The target was a bacterial protein of the nuclear transport factor 2 family. Its site combined an exposed strand edge with a hydrophobic pocket bordered by charged side chains.

Target sequence: MDPSNQGVKPKLDGLITEFFRAVSFETGGVPPYETIRDLFIERALLIKNVGTTPEISSVDEFIRPREALVRSGTLARFHEAEVSESTLIFGNVAHRFSAYTKSGTSSGIAFEARGMITTQFINTPAGWKMSAMA

Starting minibinder, 68 residues: QEYEIVAETEEELRARLLEFLDSLDDDDEEESEEEREIAERLAAALAMLYDDFFGNAGEEIRLRFKRQ

Modelled complex:
């Protein structure tokens, strides 16, 4: 195996798989939201831009409200998974465009939907990390 | 009884939810309070559904719930 081709794609796949695993949980469980921090650089941006005004969050600002919903029992089950993707790698940066599914139960109502996420990655001395997700 | 609401956009989903709530029209105090509680639960679920990076037009959105 050529060391210059160390399989960057599988590392990026792993980051995405771990992100979706960390937000997913079964009824009665507690998702390990704090493990999400290790997937991102410290100053990473999580962006929700589905309305007219973008909502830009830090990793902690993304995690904290979800912890509250799980703790209160409002969010009783949640699953997200990637179903397809396109990934471009250039040196120490990469971009990924993903189709994903979302399902769960909130306040006794089961919901299901599909969406798209874009993810930016950078290679750091600690390895590949996500720098933005939208 | 179990209900299912399917839509492709947030606008369509809201319209179908309003139609559903209208279809529950009643003159009974208990049914009116039950309908209000269902509406509040649906609003909370909708907020959770759109709390994330959801922004994909043309994909199915599905809510399933029981009246009680």
């Amino acid at each position: 195996m050529d060391p210059s081709n160390q399989g960057v794609k599988p590392k990026l796949d792993g980051l995405i798989t771990e992100f979706f695993r960390a937000v997913s949980f079964e009824t009665g469980g507690v998702p390990p939201y704090e493990t999400i921090r290790d997937l991102f650089i410290e100053r990473a941006l999580l962006i929700k831009n589905v309305g007219t005004t973008p909502e830009i969050s830090s990793v902690d600002e993304f995690i904290r409200p979800r912890e509250a919903l799980v703790r209160s029992g409002t969010l009783a089950r949640f699953h997200e998974a990637e179903v397809s993707e396109s990934t471009l790698i250039f040196g120490n940066v990469a971009h990924r465009f993903s189709a994903y599914t979302k399902s769960g139960t909130s306040s006794g109502i089961a919901f299901e939907a599909r969406g798209m996420i874009t993810t930016q990655f950078i290679n750091t001395p600690a390895g590949w990390k996500m720098s933005a997700m939208a | 009884q179990e209900y299912e609401i399917v839509a492709e956009t947030e606008e369509e989903l809201r319209a179908r939810l309003l139609e559903f709530l209208d279809s529950l029209d009643d003159d009974d105090e208990e049914e009116s309070e039950e309908e209000r509680e269902i509406a509040e639960r649906l609003a909370a679920a909708l907020a959770m559904l759109y709390d994330d990076f959801f922004g994909n037009a043309g994909e199915e959105i599905r809510l399933r719930f029981k009246r009680q």

All structures and binding effects described here were computed, and none was measured.

In the starting model, the binder's second strand paired with target Ala110 and Glu112, and its second helix lay against target Ser107, Ile109 and Phe111. The loop after that helix reached the pocket around target Leu46, Phe62, Ile117 and Met133. Each variant was made from the best design at the time, called the parent, and compared with it.

With A57E installed, the binder was predicted to be about equivalent to the parent, and the change was not kept. Ala57 in the binder's loop had no steady contact with the target, and the glutamate only grazed target Arg114. The charges were complementary, but no salt bridge formed.

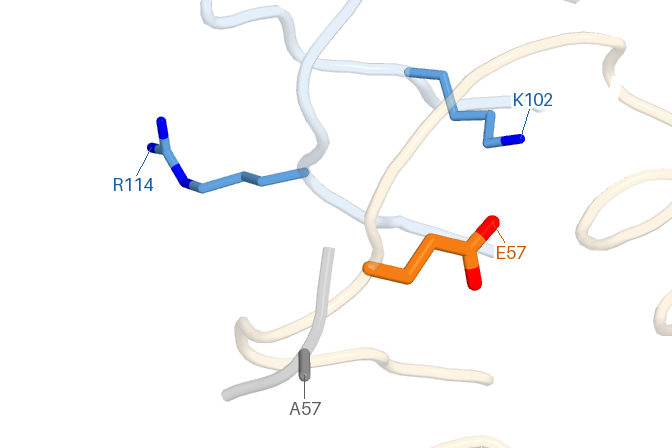
A57E near target Lys102 and Arg114, with the old binder laid onto the new pose, the old side chain gray, the new one orange and target residues blue. Here and below, any dashes link polar atoms that lie close in one sampled model; the text goes by what most predictions agree on, which may be fewer bonds.

The predicted affinity of the D52R, E59N and R62L variant came out behind the parent's. Binder Asp52 had formed a salt bridge with target Arg66, while binder Glu59 and Arg62 lay against target Arg114 and Glu112, respectively. The variant could not be placed reliably. Each change removed a charge match, and D52R may have added repulsion, but their shares could not be separated.

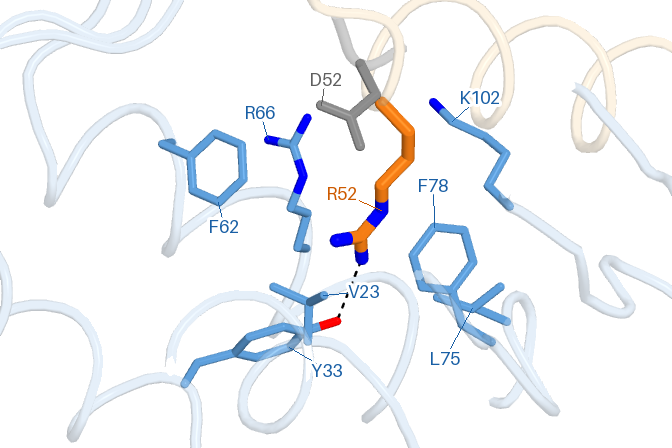
D52R among target residues including Phe62, Arg66, Phe78 and Lys102.

The A44N, A45Q and D52S variant was expected to leave the binder less able to bind, and its pose was uncertain. In the parent's helix, Ala44 had skimmed target Ser106 and Ser107, and Ala45 had rested on target Ile109. Larger polar side chains may have suited that surface poorly, and serine could not preserve the salt bridge to target Arg66.

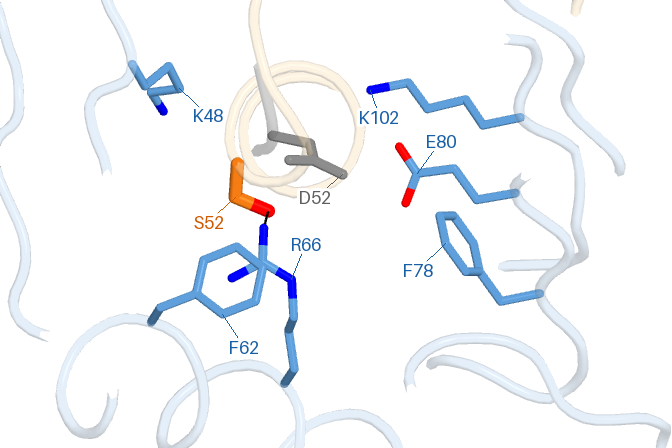
D52S with target Lys48, Arg66, Glu80 and Lys102.

The computed effect of R41M, D51Q and L63I on binding was unfavorable, and no dependable pose emerged. Binder Arg41 had hydrogen-bonded to the backbone of target Ser107, Asp51 had paired with target Arg66, and Leu63 had covered target Ile109 and Phe111. Either the lost polar interactions or the altered branching on the strand could have been responsible.

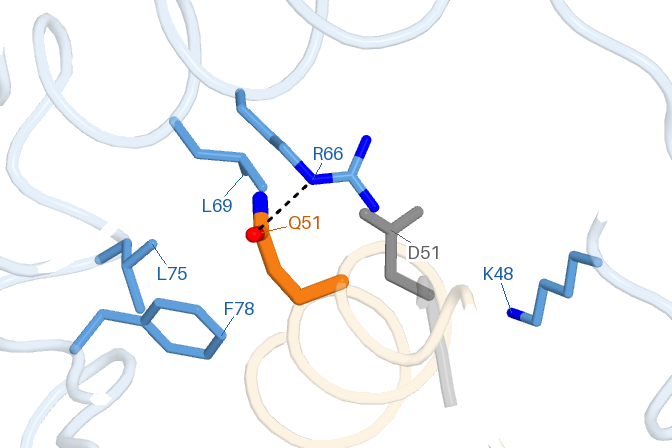
D51Q with target Lys48, Arg66, Leu69, Leu75 and Phe78.

What D51L and L63Y did was reduce predicted binding, so the starting design remained the parent. Leucine removed a charge facing target Arg66, and tyrosine brought a larger, partly polar ring to the position over target Ile109 and Phe111. Without a trustworthy pose, neither could be singled out.

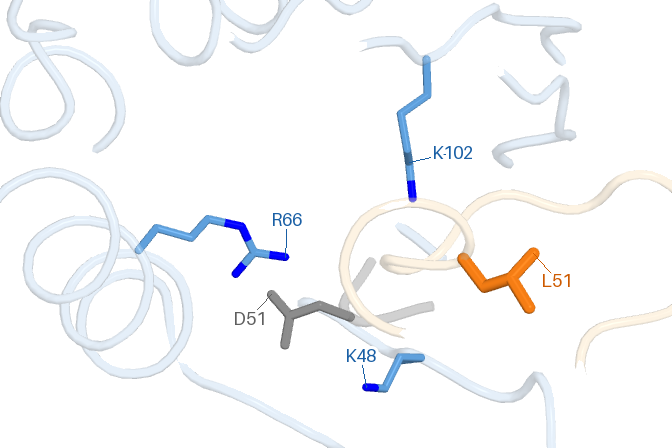
D51L near target Lys48, Arg66 and Lys102, with the variant laid onto the earlier design's pose.

With A45V, F53Q and I61V installed, the binder was predicted to be superior, and it became the parent. Binder Val45 kept the contact with target Ile109 and added Ser106. Binder Phe53 had sat among target Leu46, Phe62, Ile117, Met133 and Ala134, of which glutamine retained only Phe62. Binder Val61 merely brushed target Glu112 and Ala113, where isoleucine had packed against the latter.

Meanwhile, the backbone of binder Gly55 gained a hydrogen bond to target Tyr100, and binder Phe54 lay in the pocket. The loop appeared to have shifted, which may explain why giving up a well-packed ring was tolerated.

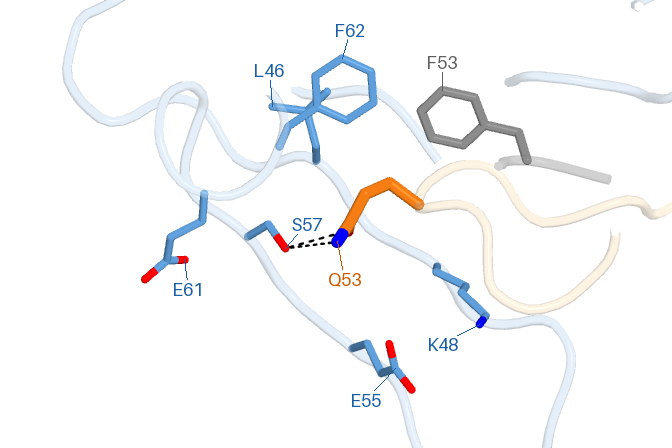
F53Q near target Leu46, Lys48 and Phe62, with the old binder laid onto the new pose.

The modelled affinity of the L42F variant fell far behind the parent's. Leu42, on the binder's second helix, had packed against target Ile109, and with phenylalanine no reliable pose was found. Since this change came alone, it suggested that the position had little room for a rigid aromatic ring.

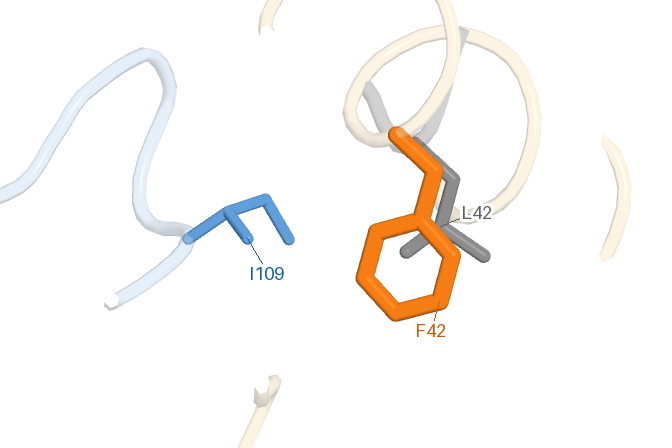
L42F beside target Ile109.

The R41A and R62K variant was predicted to bind less well. Alanine touched target Ile109 but lost the arginine's hydrogen bond to the target Ser107 backbone. Lysine preserved backbone pairing with target Glu112 but no longer packed against it. Binder Gly55 also lost its bond to target Tyr100, and a salt bridge gained between binder Arg64 and target Glu112 apparently did not compensate.

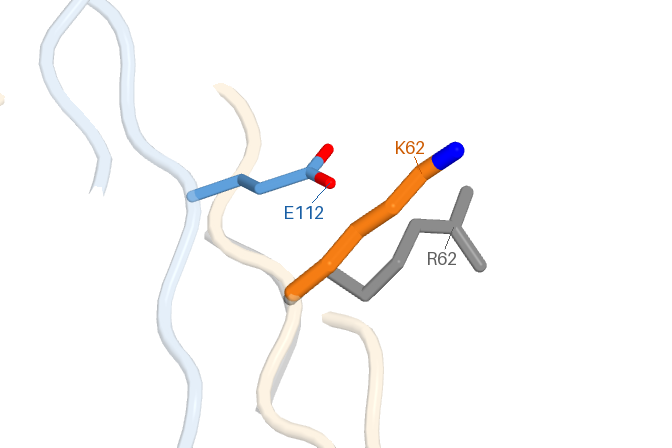
R62K beside target Glu112.

For R41K and R64H, the computed effect on binding was unfavorable. Binder Lys41 lay against target Ser107 and Ile109 without the hydrogen bond, while His64 maintained backbone pairing with target Ala110. Binder Met48 picked up target Leu75, and the bond from binder Gly55 to target Tyr100 again disappeared. Positive charge alone may not replace arginine's reach and bonding geometry at position 41, though the change was not isolated.

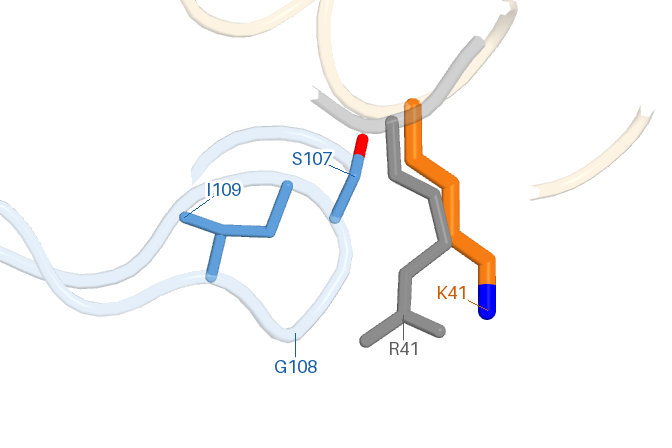
R41K with target Ser107, Gly108 and Ile109.

What L17I and F54I did was boost predicted binding, and both were carried forward. Position 17, in the binder's first helix, had no steady target contact before or after. Binder Phe54 had touched target Phe19, Ile117 and Met133, whereas isoleucine settled against Leu46, Ile47 and Phe62.

Binder Asn56 gained packing with target Val50 and a backbone bond with target Met116, and binder Glu59 paired with the backbone of target Arg114, although Gly55 lost its bond to target Tyr100. A better-seated loop was the likely benefit, but an effect of L17I within the binder could not be excluded.

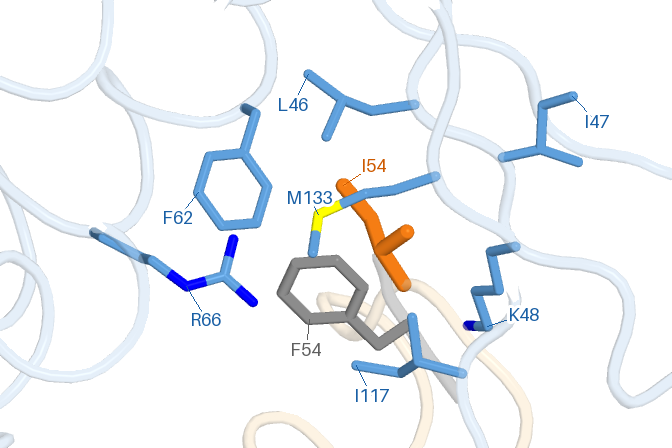
F54I among target Leu46, Ile47, Phe62, Ile117 and Met133.

With L42W, V61R and R62Y installed, the binder was predicted to be far inferior and had no settled pose. Binder Leu42 had contacted target Ile109, Val61 had lightly touched target Glu112 and Ala113, and Arg62 had paired with the target Glu112 backbone. Crowding by tryptophan would agree with the L42F result, although the strand changes could also have contributed.

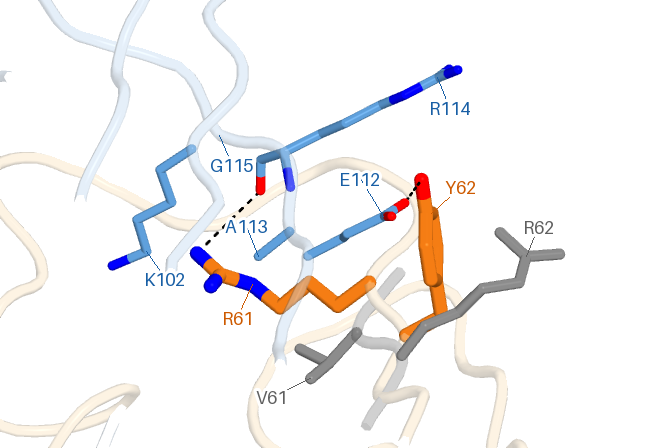
R62Y and V61R with target Glu112, Ala113 and Arg114.

Set against the parent, the A57P and F65K variant came out far behind in predicted affinity and could not be positioned with confidence. Binder Ala57 had sat loosely among target Val50, Tyr100, Lys102, Arg114 and Gly115, and binder Phe65 had leaned on target Ile109. Proline may have distorted the loop, while lysine put a charge in place of a hydrophobic contact.

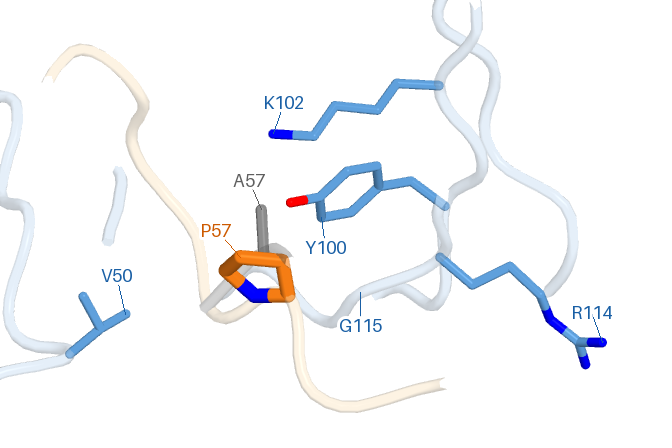
A57P among target Val50, Tyr100, Lys102, Arg114 and Gly115.

The I54L and A57G variant was expected to leave the binder better able to bind, and it became the parent. Binder Leu54 held on to target Leu46, Ile47 and Phe62 and also reached Ile117 and Met133, while Gly57 made only glancing contacts. Binder Arg62 regained packing with target Glu112. Binder Tyr50 lost its backbone bond to target Lys48, and binder Asn56 left target Val50. Fuller occupation of the pocket was a plausible cause, as was glycine's backbone freedom.

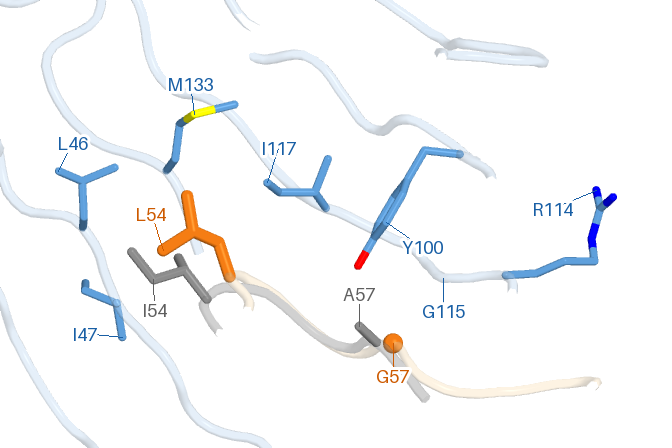
I54L and A57G with target Leu46, Ile47, Tyr100, Arg114, Ile117 and Met133.

The predicted effect of G58P on binding was favorable, and the change was kept. Binder Gly58 had made a backbone hydrogen bond with target Arg114, and proline instead rested against target Ala113. Binder Tyr50 gained contact with target Val50, and binder Gly55 paired with the backbone of target Asn49, while the bond from binder Asn56 to target Met116 was lost. Proline's ring probably supplied nonpolar surface and restricted the loop to a useful shape.

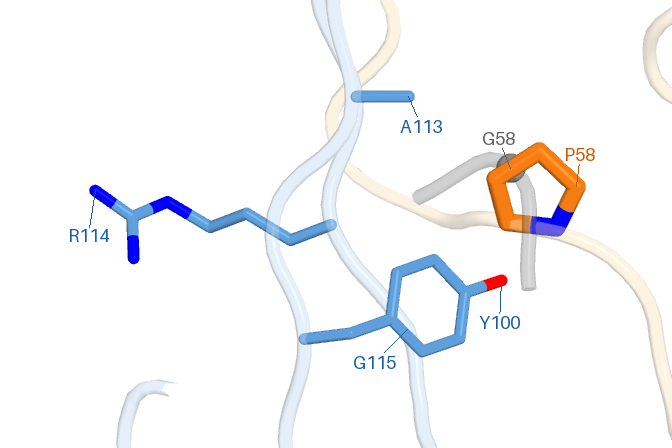
G58P with target Tyr100, Ala113, Arg114 and Gly115.

What Q53M and G55T did was sharply reduce predicted binding. In this parent, Gln53 hydrogen-bonded to target Tyr100 and Lys102, whereas methionine turned to target Arg66 and Phe78. Binder Gly55 had paired with the backbones of target Ile47 and Asn49, but threonine made only faint contacts nearby.

Binder Leu54 lost target Ile117, and binder Tyr50 traded its contact with target Val50 for a backbone bond to target Lys48. Despite a new backbone bond from binder Glu60 to target Arg114, the changes together seemed to have unseated the loop.

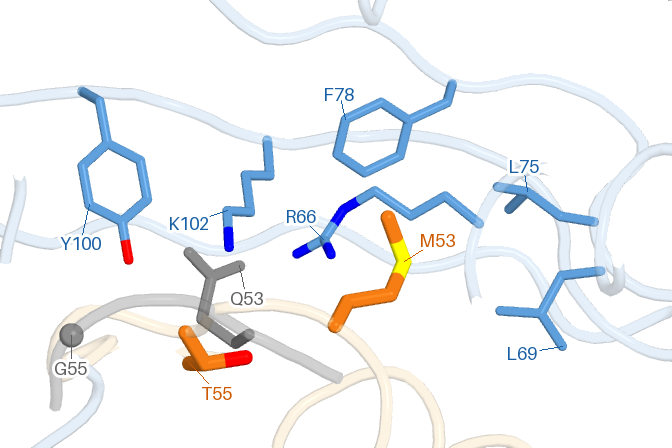
Q53M and G55T near target Arg66, Phe78, Tyr100 and Lys102, with the old binder laid onto the new pose.

With Q53Y and F65V installed, the binder was modelled as inferior. Binder Tyr53 lay against target Tyr100 and Lys102 without glutamine's hydrogen bonds. The smaller Val65 still reached target Ile109, and the backbone of binder Asp52 gained a bond to target Arg66. The result again pointed to the value of the glutamine's amide, though reduced bulk at position 65 may also have mattered.

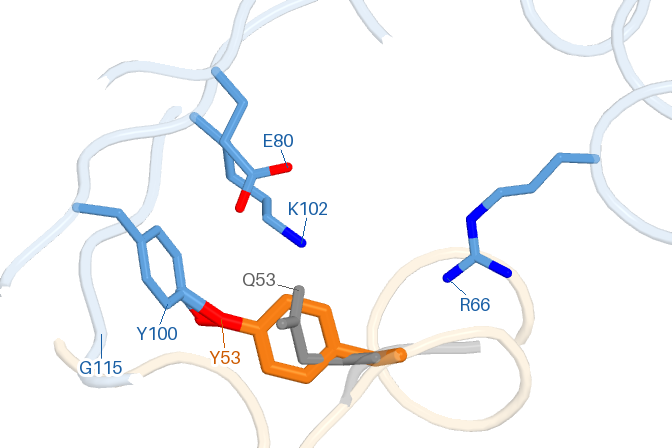
Q53Y with target Arg66, Glu80, Tyr100 and Lys102.

The predicted affinity of the L54F variant came out about even with the parent's, so leucine stayed. Phenylalanine retained all of the leucine's pocket contacts and added target Phe19, to no evident advantage. The earlier gain with L17I and F54I was therefore unlikely to reflect a pocket that simply excluded aromatic rings.

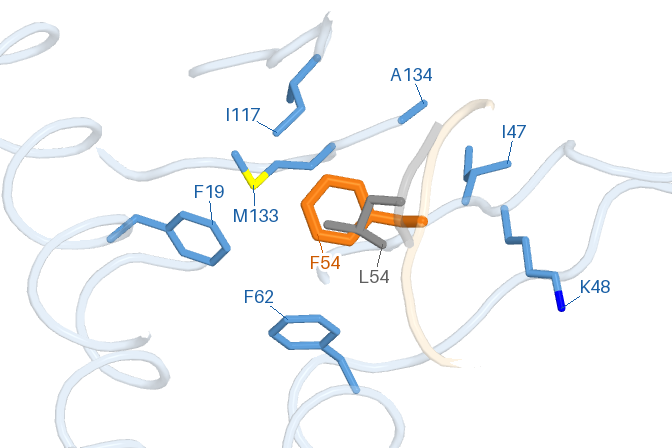
L54F among target Phe19, Ile47, Phe62, Ile117, Met133 and Ala134.

The best design overall was the variant that introduced G58P. Relative to the start it carried L17I, A45V, F53Q, F54L, A57G, G58P and I61V, and it was predicted to bind far better, with a confidently modelled interface.

Final sequence: QEYEIVAETEEELRARILEFLDSLDDDDEEESEEEREIAERLAAVLAMLYDDQLGNGPEEVRLRFKRQ

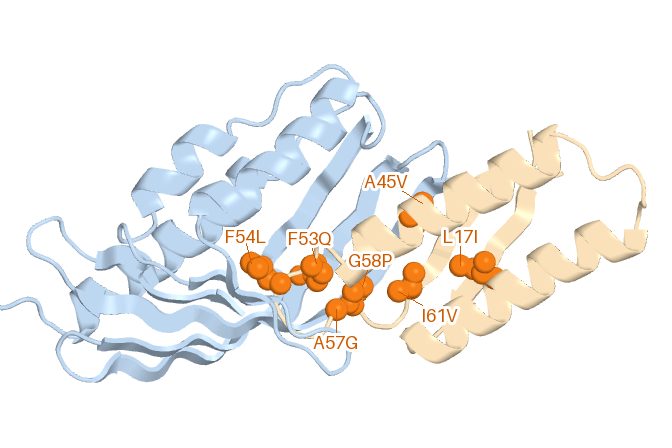
The whole final complex, with the target pale blue, the binder pale orange and side chains that differ from the start shown as orange spheres.

The predictions favored a binder whose loop both filled the pocket and hydrogen-bonded around it. That meant a sizeable hydrophobic side chain at binder position 54, either leucine or phenylalanine in the final loop, against target Leu46, Ile47, Phe62, Ile117 and Met133. Around it, they favored Gln53 for bonding to target Tyr100 and Lys102, Gly55 for close backbone pairing with target Ile47 and Asn49, and Pro58 against target Ala113. Only the proline's benefit was shown by a change made alone.

Outside the loop, the preferred design surrounded target Ile109 with the binder's nonpolar Leu42, Val45, Leu63 and Phe65, and used Arg41 to reach the backbone of target Ser107. Binder Arg62 and Arg64 paired with the target's strand edge and formed salt bridges with its Glu112, while binder Asp52 and Glu60 matched target Lys48 and Arg114, respectively.

The clearest thing to avoid was an aromatic ring at binder position 42. On the less certain evidence of combined changes, the predictions also disfavored replacing binder Arg41, Arg62 or Gln53, removing the acids at positions 51 and 52, adding a side chain at 55, and placing proline at 57 or lysine at 65.